Target, an intradiol ring-cleavage dioxygenase domain-containing protein from leotiomyceta: MSRPTTPISTRADRDTPTRFLSRDSTVNRGVADGDPFLTEVGQISDELRHEMILLSDTLGVSMLVDAINHPRQAPASEGTVLGPFHTHDAHEKSLGSALHSDPDATPLLVLCSVADTEGRPIAGVKVDVWEGDSKGFYDVQNPARDGPDGRGVLHSDVDGRFFFQAIVPVPYPIPMDGPVGKMLQRLGRHPNRPGHVHFMLDKPGFDLLVTALYPRGDPYETSDPVFGVKESLIVDLLQVTDPAMASKYGVEVGTPLLTYDFVLFTDQQARDLRRQKAVEAMEKQKRKVVFHNGLPVPAEE

Starting design, a 70-residue minibinder: GRKFSDKYTDALFDYTTVVYEEFFGIKISEKEKKKLKKIAKKFGREDGMTREELIEFIALILALSQLFNQ

The predicted pose of the binder on its target:
């Protein structure tokens, strides 16, 4: 009898914990009931899932899978890695809310819009936002954590706008205490990610956008260990200069300001581009292409 | 989840491999592709797998092959 040798990434869902590991309701019920064994199993399972995400990220697999499943071209906004720190416990926030409680952080006003490829605003887009604190730690990395911090769920308004108060992100190392850290050391690769803010934009009928924005000038801007930086995702920070704007958004004049206009593909546009990219890739290999169940395959001789 | 035919997994493997080679600017030998494709088909026959999971698996074995063949 052979043991299953399921590869790490076949168990990974970037938006969902691995289902047969103990993040689901069975282990959570054991933790709620105070069972010490089931509590320990749950903790090991969480560590394993995070390490598998780090492996996928640092091998470039996460970026490849995104390129296959969610190809982009102008004017649609580009996607990037999800990373290991997204959660499903972020609180719903009203527009303009502050997402961080970090008193040492530099405040950041974030003003964004969401539109389709024809420039029409998209209302009711669910926007999941998360970032680390001023020391580069996410809330889930803090053992004294009292609920979500540095994350929130917002919805675009009737004009396709969403906005919130964040902090200016700082660079931080990916966790180095496991096998991925040893791999990076042996490869001579540094673990530091440029400062960034994560976004997930979800609206039925539109292709899911998982992305991040990177303030320009970070020391690691061109050497991201997870290959997540794209030119279209690098942004120049501005400043709030208008006192009326500062008053409207509840910030001080001089507050750093990040703006970005997201553009979503419809589901149909995304399907069409995936088909087009697959055909182009096969043609570069000088293969004739036929479609089988919507998937391009080489034609037989 | 579902099972995938060998023909479907072959096509998905070929597509994913082309995208991988272009994305990273490398060439994978035909001998190595043949080996990895057998592995991909074996896992594609397992029940309960989504298409996205199969793509992710293929991408992972391509990446691991690159790492260990350096």
């Amino acid at each position: 009898m052979s043991r299953p040798t399921t590869p790490i990434s076949t168990r990974a869902d970037r938006d969902t914990p691995t289902r047969f590991l103990s993040r689901d309701s069975t282990v959570n019920r054991g933790v709620a009931d105070g069972d010490p064994f089931l509590t320990e199993v749950g903790q090991i399972s969480d560590e394993l899932r995070h390490e598998m995400i780090l492996l996928s990220d640092t091998l470039g697999v996460s970026m490849l899978v995104d390129a296959i499943n969610h190809p982009r071209q102008a004017p649609a906004s580009e996607g990037t890695v999800l990373g290991p720190f997204h959660t499903h416990d972020a609180h719903e926030k009203s527009l303009g809310s502050a997402l961080h409680s970090d008193p040492d952080a530099t405040p950041l006003l974030v003003l964004c819009s969401v539109a389709d490829t024809e420039g029409r605003p998209i209302a009711g887009v669910k926007v999941d936002v998360w970032e680390g604190d001023s020391k580069g730690f996410y809330d889930v990395q803090n053992p004294a954590r009292d609920g979500p911090d540095g994350r929130g769920v917002l919805h675009s308004d009737v004009d396709g706008r969403f906005f919130f108060q964040a902090i200016v992100p700082v660079p931080y190392p990916i966790p180095m205490d496991g096998p991925v850290g040893k791999m990076l050391q042996r490869l001579g690769r540094h673990p530091n990610r440029p400062g960034h803010v994560h976004f997930m934009l979800d609206k039925p009928g539109f292709d899911l956008l998982v992305t991040a924005l990177y303030p320009r000038g970070d020391p690691y801007e061109t050497s991201d260990p997870v290959f997540g930086v794209k030119e279209s995702l690098i942004v120049d920070l501005l400043q709030v200069t208008d006192p009326a704007m500062a008053s409207k958004y509840g910030v001080e004049v001089g507050t750093p300001l990040l703006t970005y206009d997201f553009v979503l593909f419809t589901d149909q546009q995304a399907r069409d581009l995936r088909r087009q990219k697959a055909v182009e890739a096969m043609e570069k290999q000088k293969r004739k292409v036929v479609f089988h169940n919507g998937l391009p395959v080489p034609a037989e001789e | 989840g579902r099972k995938f035919s060998d023909k479907y997994t072959d096509a998905l493997f070929d597509y994913t491999t082309v995208v991988y080679e272009e994305f990273f600017g490398i060439k994978i030998s035909e001998k190595e592709k043949k080996k990895l494709k057998k592995i991909a088909k074996k896992f594609g026959r397992e029940d309960g797998m989504t298409r996205e999971e199969l793509i992710e698996f293929i991408a992972l074995i391509l990446a691991l092959s690159q790492l260990f063949n350096q």

The site is largely hydrophobic. One part is a helical surface that includes target L59, V61, M63, L64, V65 and I68. The other includes helix residues A278 and A281 and the strand from L295 to V297, bordered by charged K284, R287 and E300. Binder helix 1 spans both parts, while helix 3 lies mainly against the first. All structures and binding outcomes here come from computation, not measurement. Each variant is compared with its parent, the best design up to that point.

## Variant 1: L60D

Binder L60, in helix 3, lightly contacts target L59 and V61. The predicted effect of L60D on binding is strongly unfavorable. The variant cannot be placed reliably on the target, probably because a carboxylate is costly to bury beside hydrophobic side chains. The starting design remains the parent.

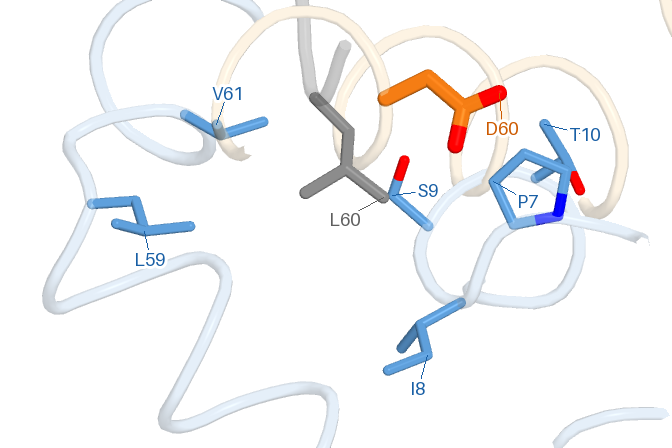
L60D laid onto the parent's pose near target L59 and V61, with the old side chain gray, the new one orange and target residues blue. In every panel, a dashed line is a polar contact in that particular model; only those that persist from model to model count as bonds in the text.

## Variant 2: A59W

Binder A59, also in helix 3, just reaches target V61, L64 and V65. Modelling estimates that A59W greatly diminishes binding. No dependable complex emerges, which suggests that the indole ring is too large for this space. The substitution is dropped.

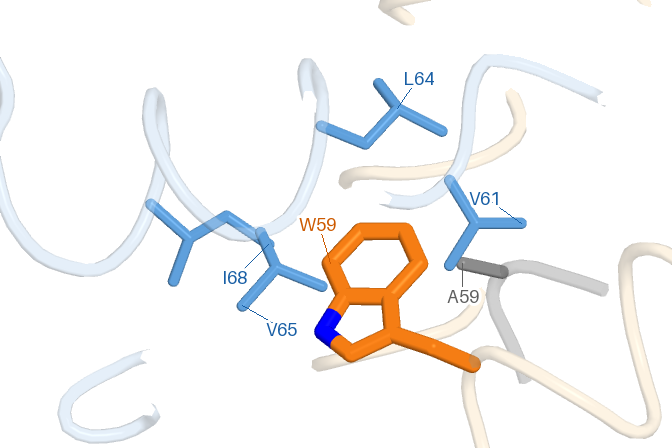
A59W beside target V61, L64, V65 and I68.

## Variant 3: V19R

In helix 1, binder V19 rests against target L64 and I68. For predicted binding, V19R is highly beneficial, and this variant becomes the parent. R19 keeps the I68 contact and hydrogen-bonds to the backbone of target A67. The binder shifts, bringing its E52 against target N69. Arginine plausibly suits the position because its long stem can pack while its tip reaches polar groups.

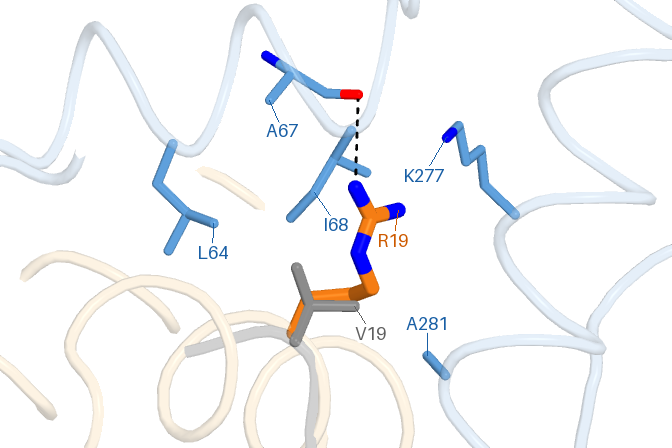
V19R near target L64, A67 and I68, with the old binder laid onto the new pose.

## Variant 4: F23H

Binder F23, in helix 1, lies against target M63 and L64. The F23H variant is predicted to bind about as well as the parent. The binder repositions, and H23 contacts only L64. A smaller, more polar ring appears tolerable here, but the parent keeps F23.

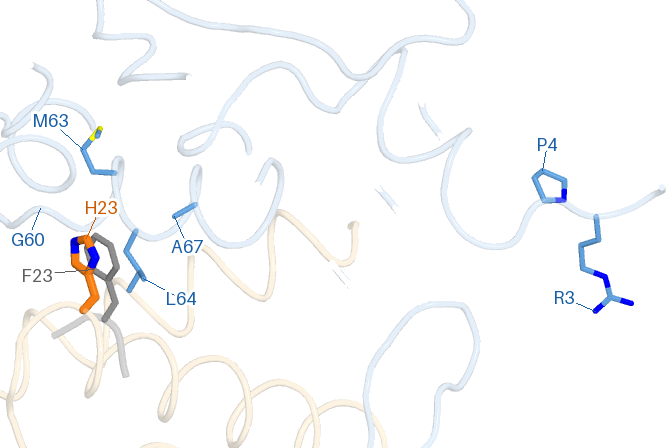
F23H beside target G60, M63, L64 and A67.

## Variant 5: D14M

Binder D14, in helix 1, contacts target P298 in the parent. Once D14M is in the sequence, affinity is expected to be much lower. There is no trustworthy pose to explain why, although D14 pairs with target R287 in the starting design, so its charge may matter. D14 stays.

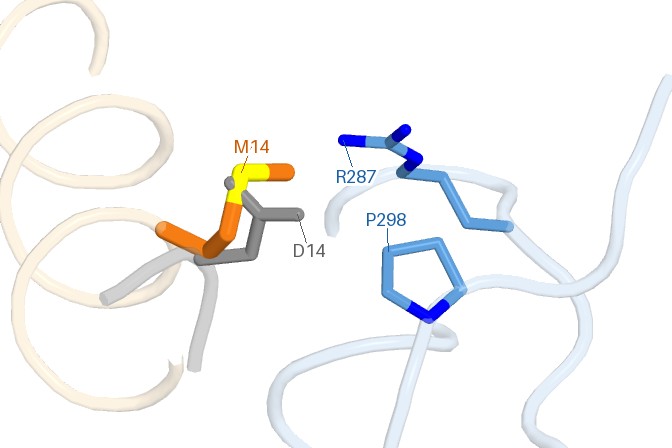
D14M laid onto the parent's pose near target R287 and P298.

## Variant 6: L12W+Y15R

In binder helix 1, L12 sits on target L295, and Y15 on target A278 and P296. With L12W+Y15R introduced, computed affinity falls sharply. The binder finds no convincing placement. Crowding at position 12 or lost aromatic packing at 15 could be responsible, and neither substitution is kept.

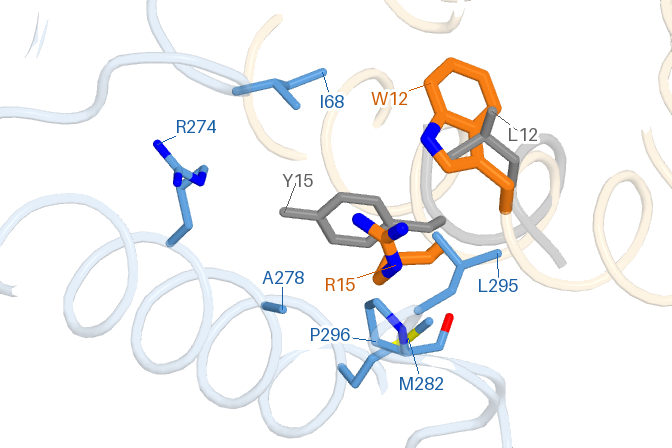
L12W+Y15R laid onto the parent's pose near target A278, M282, L295 and P296.

## Variant 7: L12Y+F23M

Binder L12 contacts target L295, while binder F23 covers target M63 and L64. The computed verdict on L12Y+F23M is strongly unfavorable. Y12 only grazes target M282, L295 and P296, whereas M23 retains both partners. The binder shifts, its D14 gaining a salt bridge to target R287 and its V18 leaving target M282. A poor aromatic fit at 12 would agree with variant 6, though neither variant isolates it. The parent stands.

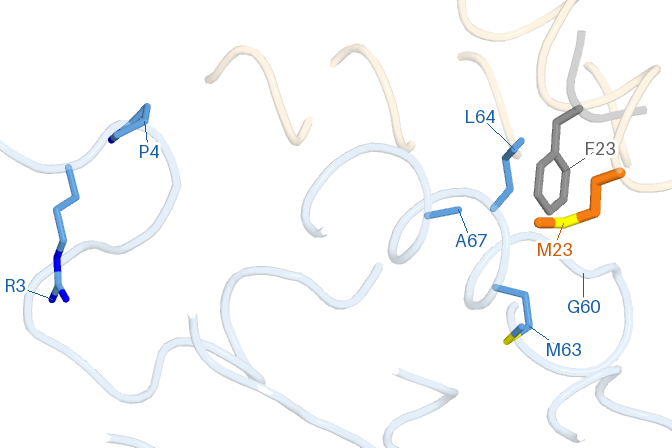
F23M beside target G60, M63, L64 and A67.

## Variant 8: E56H+A59I

In binder helix 3, E56 contacts target V65, and A59 skims target V61, L64 and V65. Modelling estimates that E56H+A59I boosts binding, and both join V19R in the parent. In an adjusted pose, H56 hydrogen-bonds to target S56 and meets F20, L21 and V65. I59 packs against the residues that alanine only approached, and binder Y15 gains target M282. The hydrogen bond, the fuller packing or both may account for the gain.

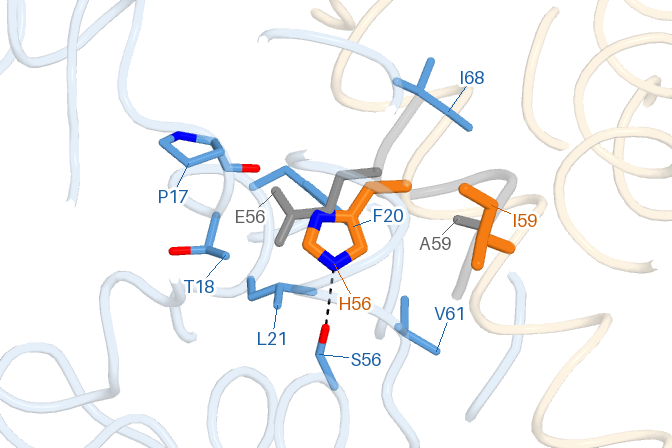
E56H+A59I among target F20, L21, S56 and V61.

## Variant 9: F43L+M49F

Binder F43, in helix 2, leans on target T26, which binder loop residue M49 also brushes. As far as predicted binding goes, F43L+M49F is neutral. Neither new residue holds a consistent target contact, and binder H56 loses target F20. These contacts seem to contribute little, and the pair is not carried forward.

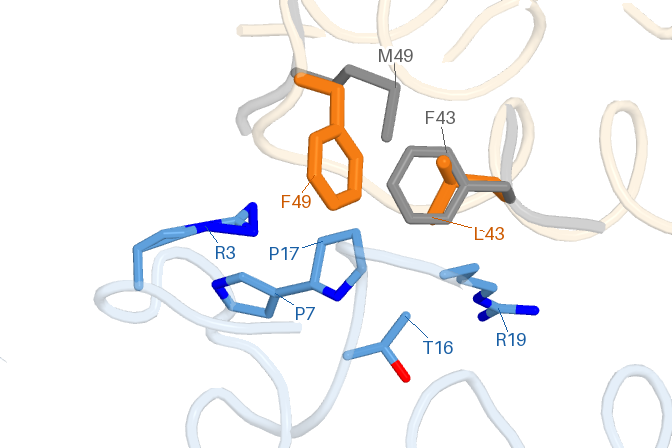
F43L+M49F near target T16, P17 and R19, with the old binder laid onto the new pose.

## Variant 10: R19F+E53Q

Binder R19 contacts target I68, and binder E53, in helix 3, contacts target F20. The R19F+E53Q variant is predicted to be a far weaker binder than the parent. F19 meets target I68, K277 and A278, and Q53 keeps F20. The binder moves, gaining helix 1 contacts with target H292 and N293 while its F43 leaves target T26. Losing arginine's polar tip is a plausible but unisolated cause. Both substitutions are discarded.

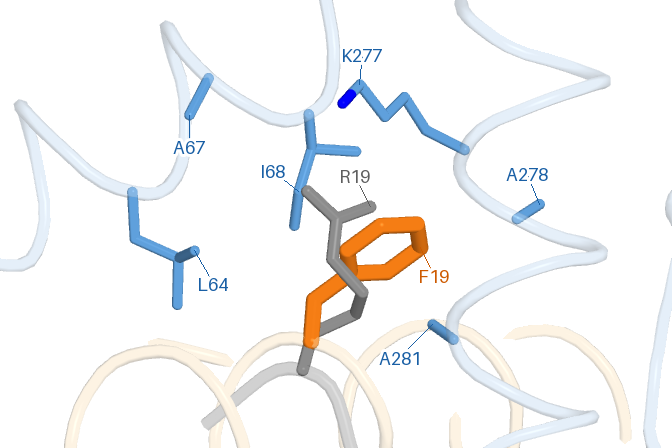
R19F beside target A67, I68, K277 and A278.

## Variant 11: A11Y+I59W

Binder A11, in helix 1, sits on target V297, and binder I59 on target V61, L64 and V65. With A11Y+I59W in place, expected affinity is much lower. Y11 hydrogen-bonds to target E300 and W59 additionally reaches target I68, but binder Y8 and Y15 lose target L295 and A278, respectively. The added bulk may unseat helix 1, consistent with the poor showing of A59W. The parent is unchanged.

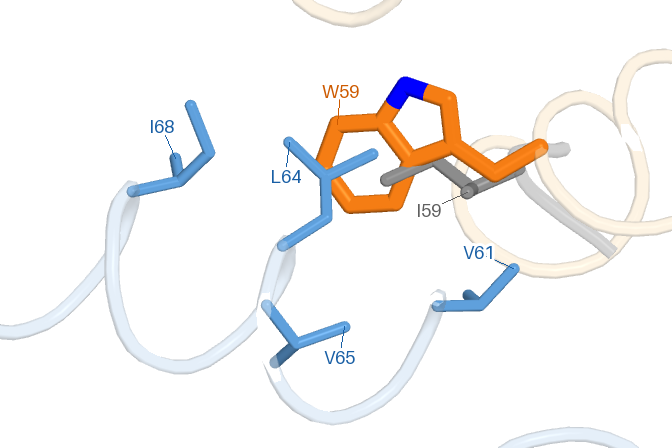
I59W beside target V61, L64, V65 and I68.

## Variant 12: Y8E

Binder Y8, early in helix 1, lies against target H292 and L295. With Y8E introduced, predicted affinity rises, and the substitution passes into the parent. E8 still contacts L295 and adds a hydrogen bond to target N293. This target loop may reward a polar partner more than an aromatic ring.

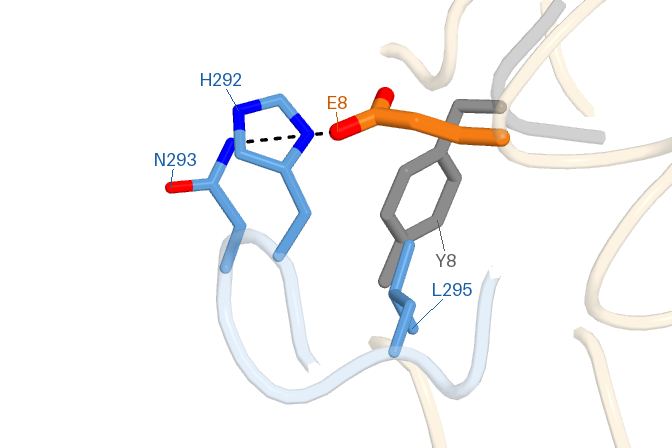
Y8E beside target H292, N293 and L295.

## Variant 13: E53H

Binder E53 touches target T16 in the current parent. When E53H is evaluated for binding, the prediction is neutral. H53 has no lasting target contact, while binder L67 gains target M183. Position 53 appears peripheral, and E53 is retained.

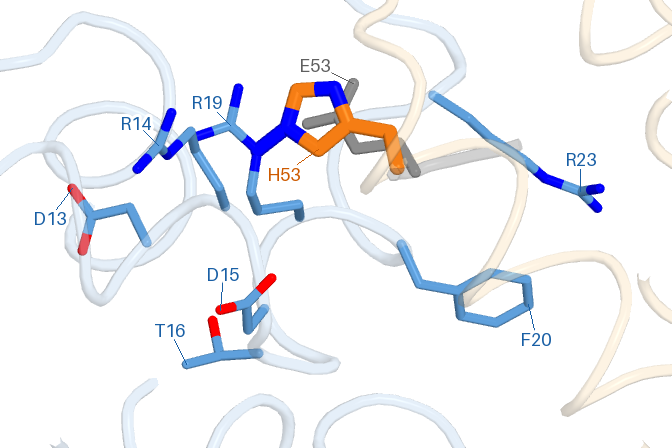
E53H near target T16, R19, F20 and R23.

## Variant 14: R2S+H56I

Binder loop residue R2 grazes target N293 and L295, while binder H56 hydrogen-bonds to target S56 and contacts V65. Modelling estimates that R2S+H56I severely weakens binding. S2 makes no regular contact, and I56 keeps V65 but cannot form the hydrogen bond. Binder E8 also loses target N293 and L295. Polar contacts disappear near both substitutions, so either could be responsible, and neither is kept.

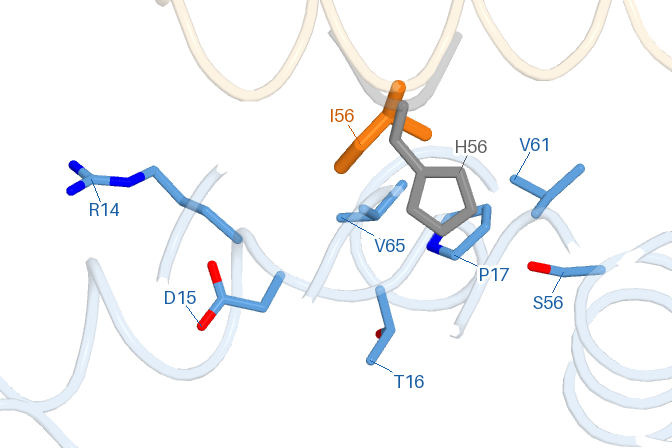
H56I near target S56, V61 and V65.

## Variant 15: R51E

Binder R51, in helix 3, contacts target L295 and sits near the likewise positive target R274. For predicted binding, R51E is neutral. E51 keeps L295 and removes the like-charge pairing, so the contacts do not explain the lack of benefit. R51 remains.

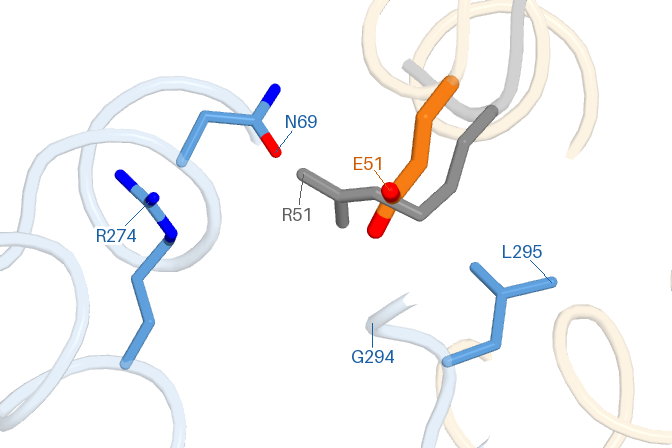
R51E near target N69, R274 and L295.

## Variant 16: T50S

Binder T50, in the loop before helix 3, has no persistent target contact. The T50S variant is predicted to bind much like the parent. S50 also stays clear, although binder E53 picks up target F20. A conservative change outside the interface presumably matters little, and T50 stays.

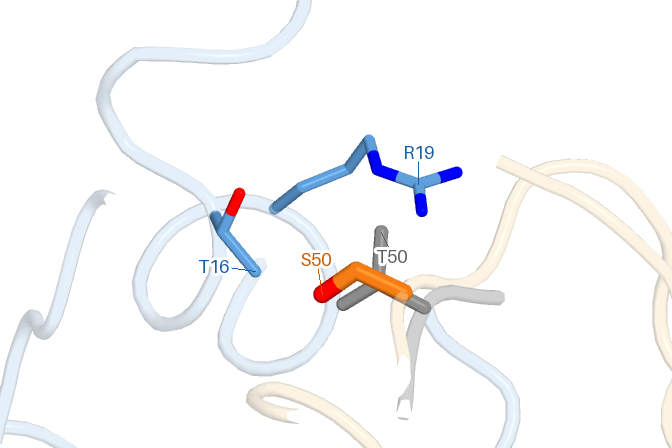
T50S near target T16 and R19.

## Variant 17: I59A+L60I

Binder I59 packs against target V61, L64 and V65, and binder L60 against target F20 and V61. With I59A+L60I introduced, computed affinity holds about steady. A59 only skims its neighbors, I60 contacts target S56 and V61, and binder F68 loses target F37. Either I60 compensates for the smaller residue, or I59 contributes less than its packing suggests. The parent is retained.

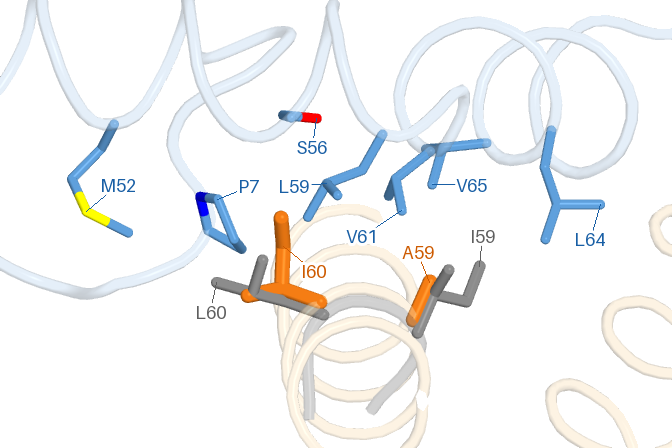
I59A+L60I among target S56, V61, L64 and V65.

## The resulting design

The best design overall carries Y8E+V19R+E56H+A59I: GRKFSDKETDALFDYTTVRYEEFFGIKISEKEKKKLKKIAKKFGREDGMTREELIHFIILILALSQLFNQ

It is predicted to bind far better than the starting design, and its interface is modelled with confidence.

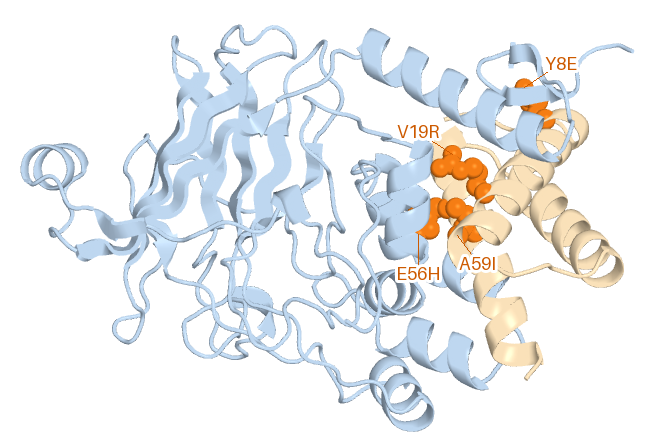
The whole final complex, with the target pale blue, the binder pale orange and side chains that differ from the start as orange spheres.

The predictions favor a hydrophobic center with moderately sized side chains. Binder I55, I59, L60 and A63 cover the target surface from L59 to I68. Position 59 accepts isoleucine, or alanine alongside I60, and position 60 appears to need a nonpolar residue. In binder helix 1, the favored set is A11, L12 and Y15, against target A278, M282 and the L295 to V297 strand, although these positions are varied only in pairs.

Around that center, the predictions favor polar side chains with suitable partners: binder E8 facing target N293, binder H56 facing target S56, and a retained D14. Arginine is preferred at binder position 19, over target I68, even though its backbone hydrogen bond is absent from the final model. Binder positions 23, 43, 49, 50, 51 and 53 each tolerate at least one substitution.

The changes to avoid, by prediction, are aspartate at binder position 60, tryptophan at 59 and methionine at 14. Paired substitutions also argue, less directly, against large aromatics at 11, 12 or 19, arginine at 15, and a side chain at 56 that cannot hydrogen-bond.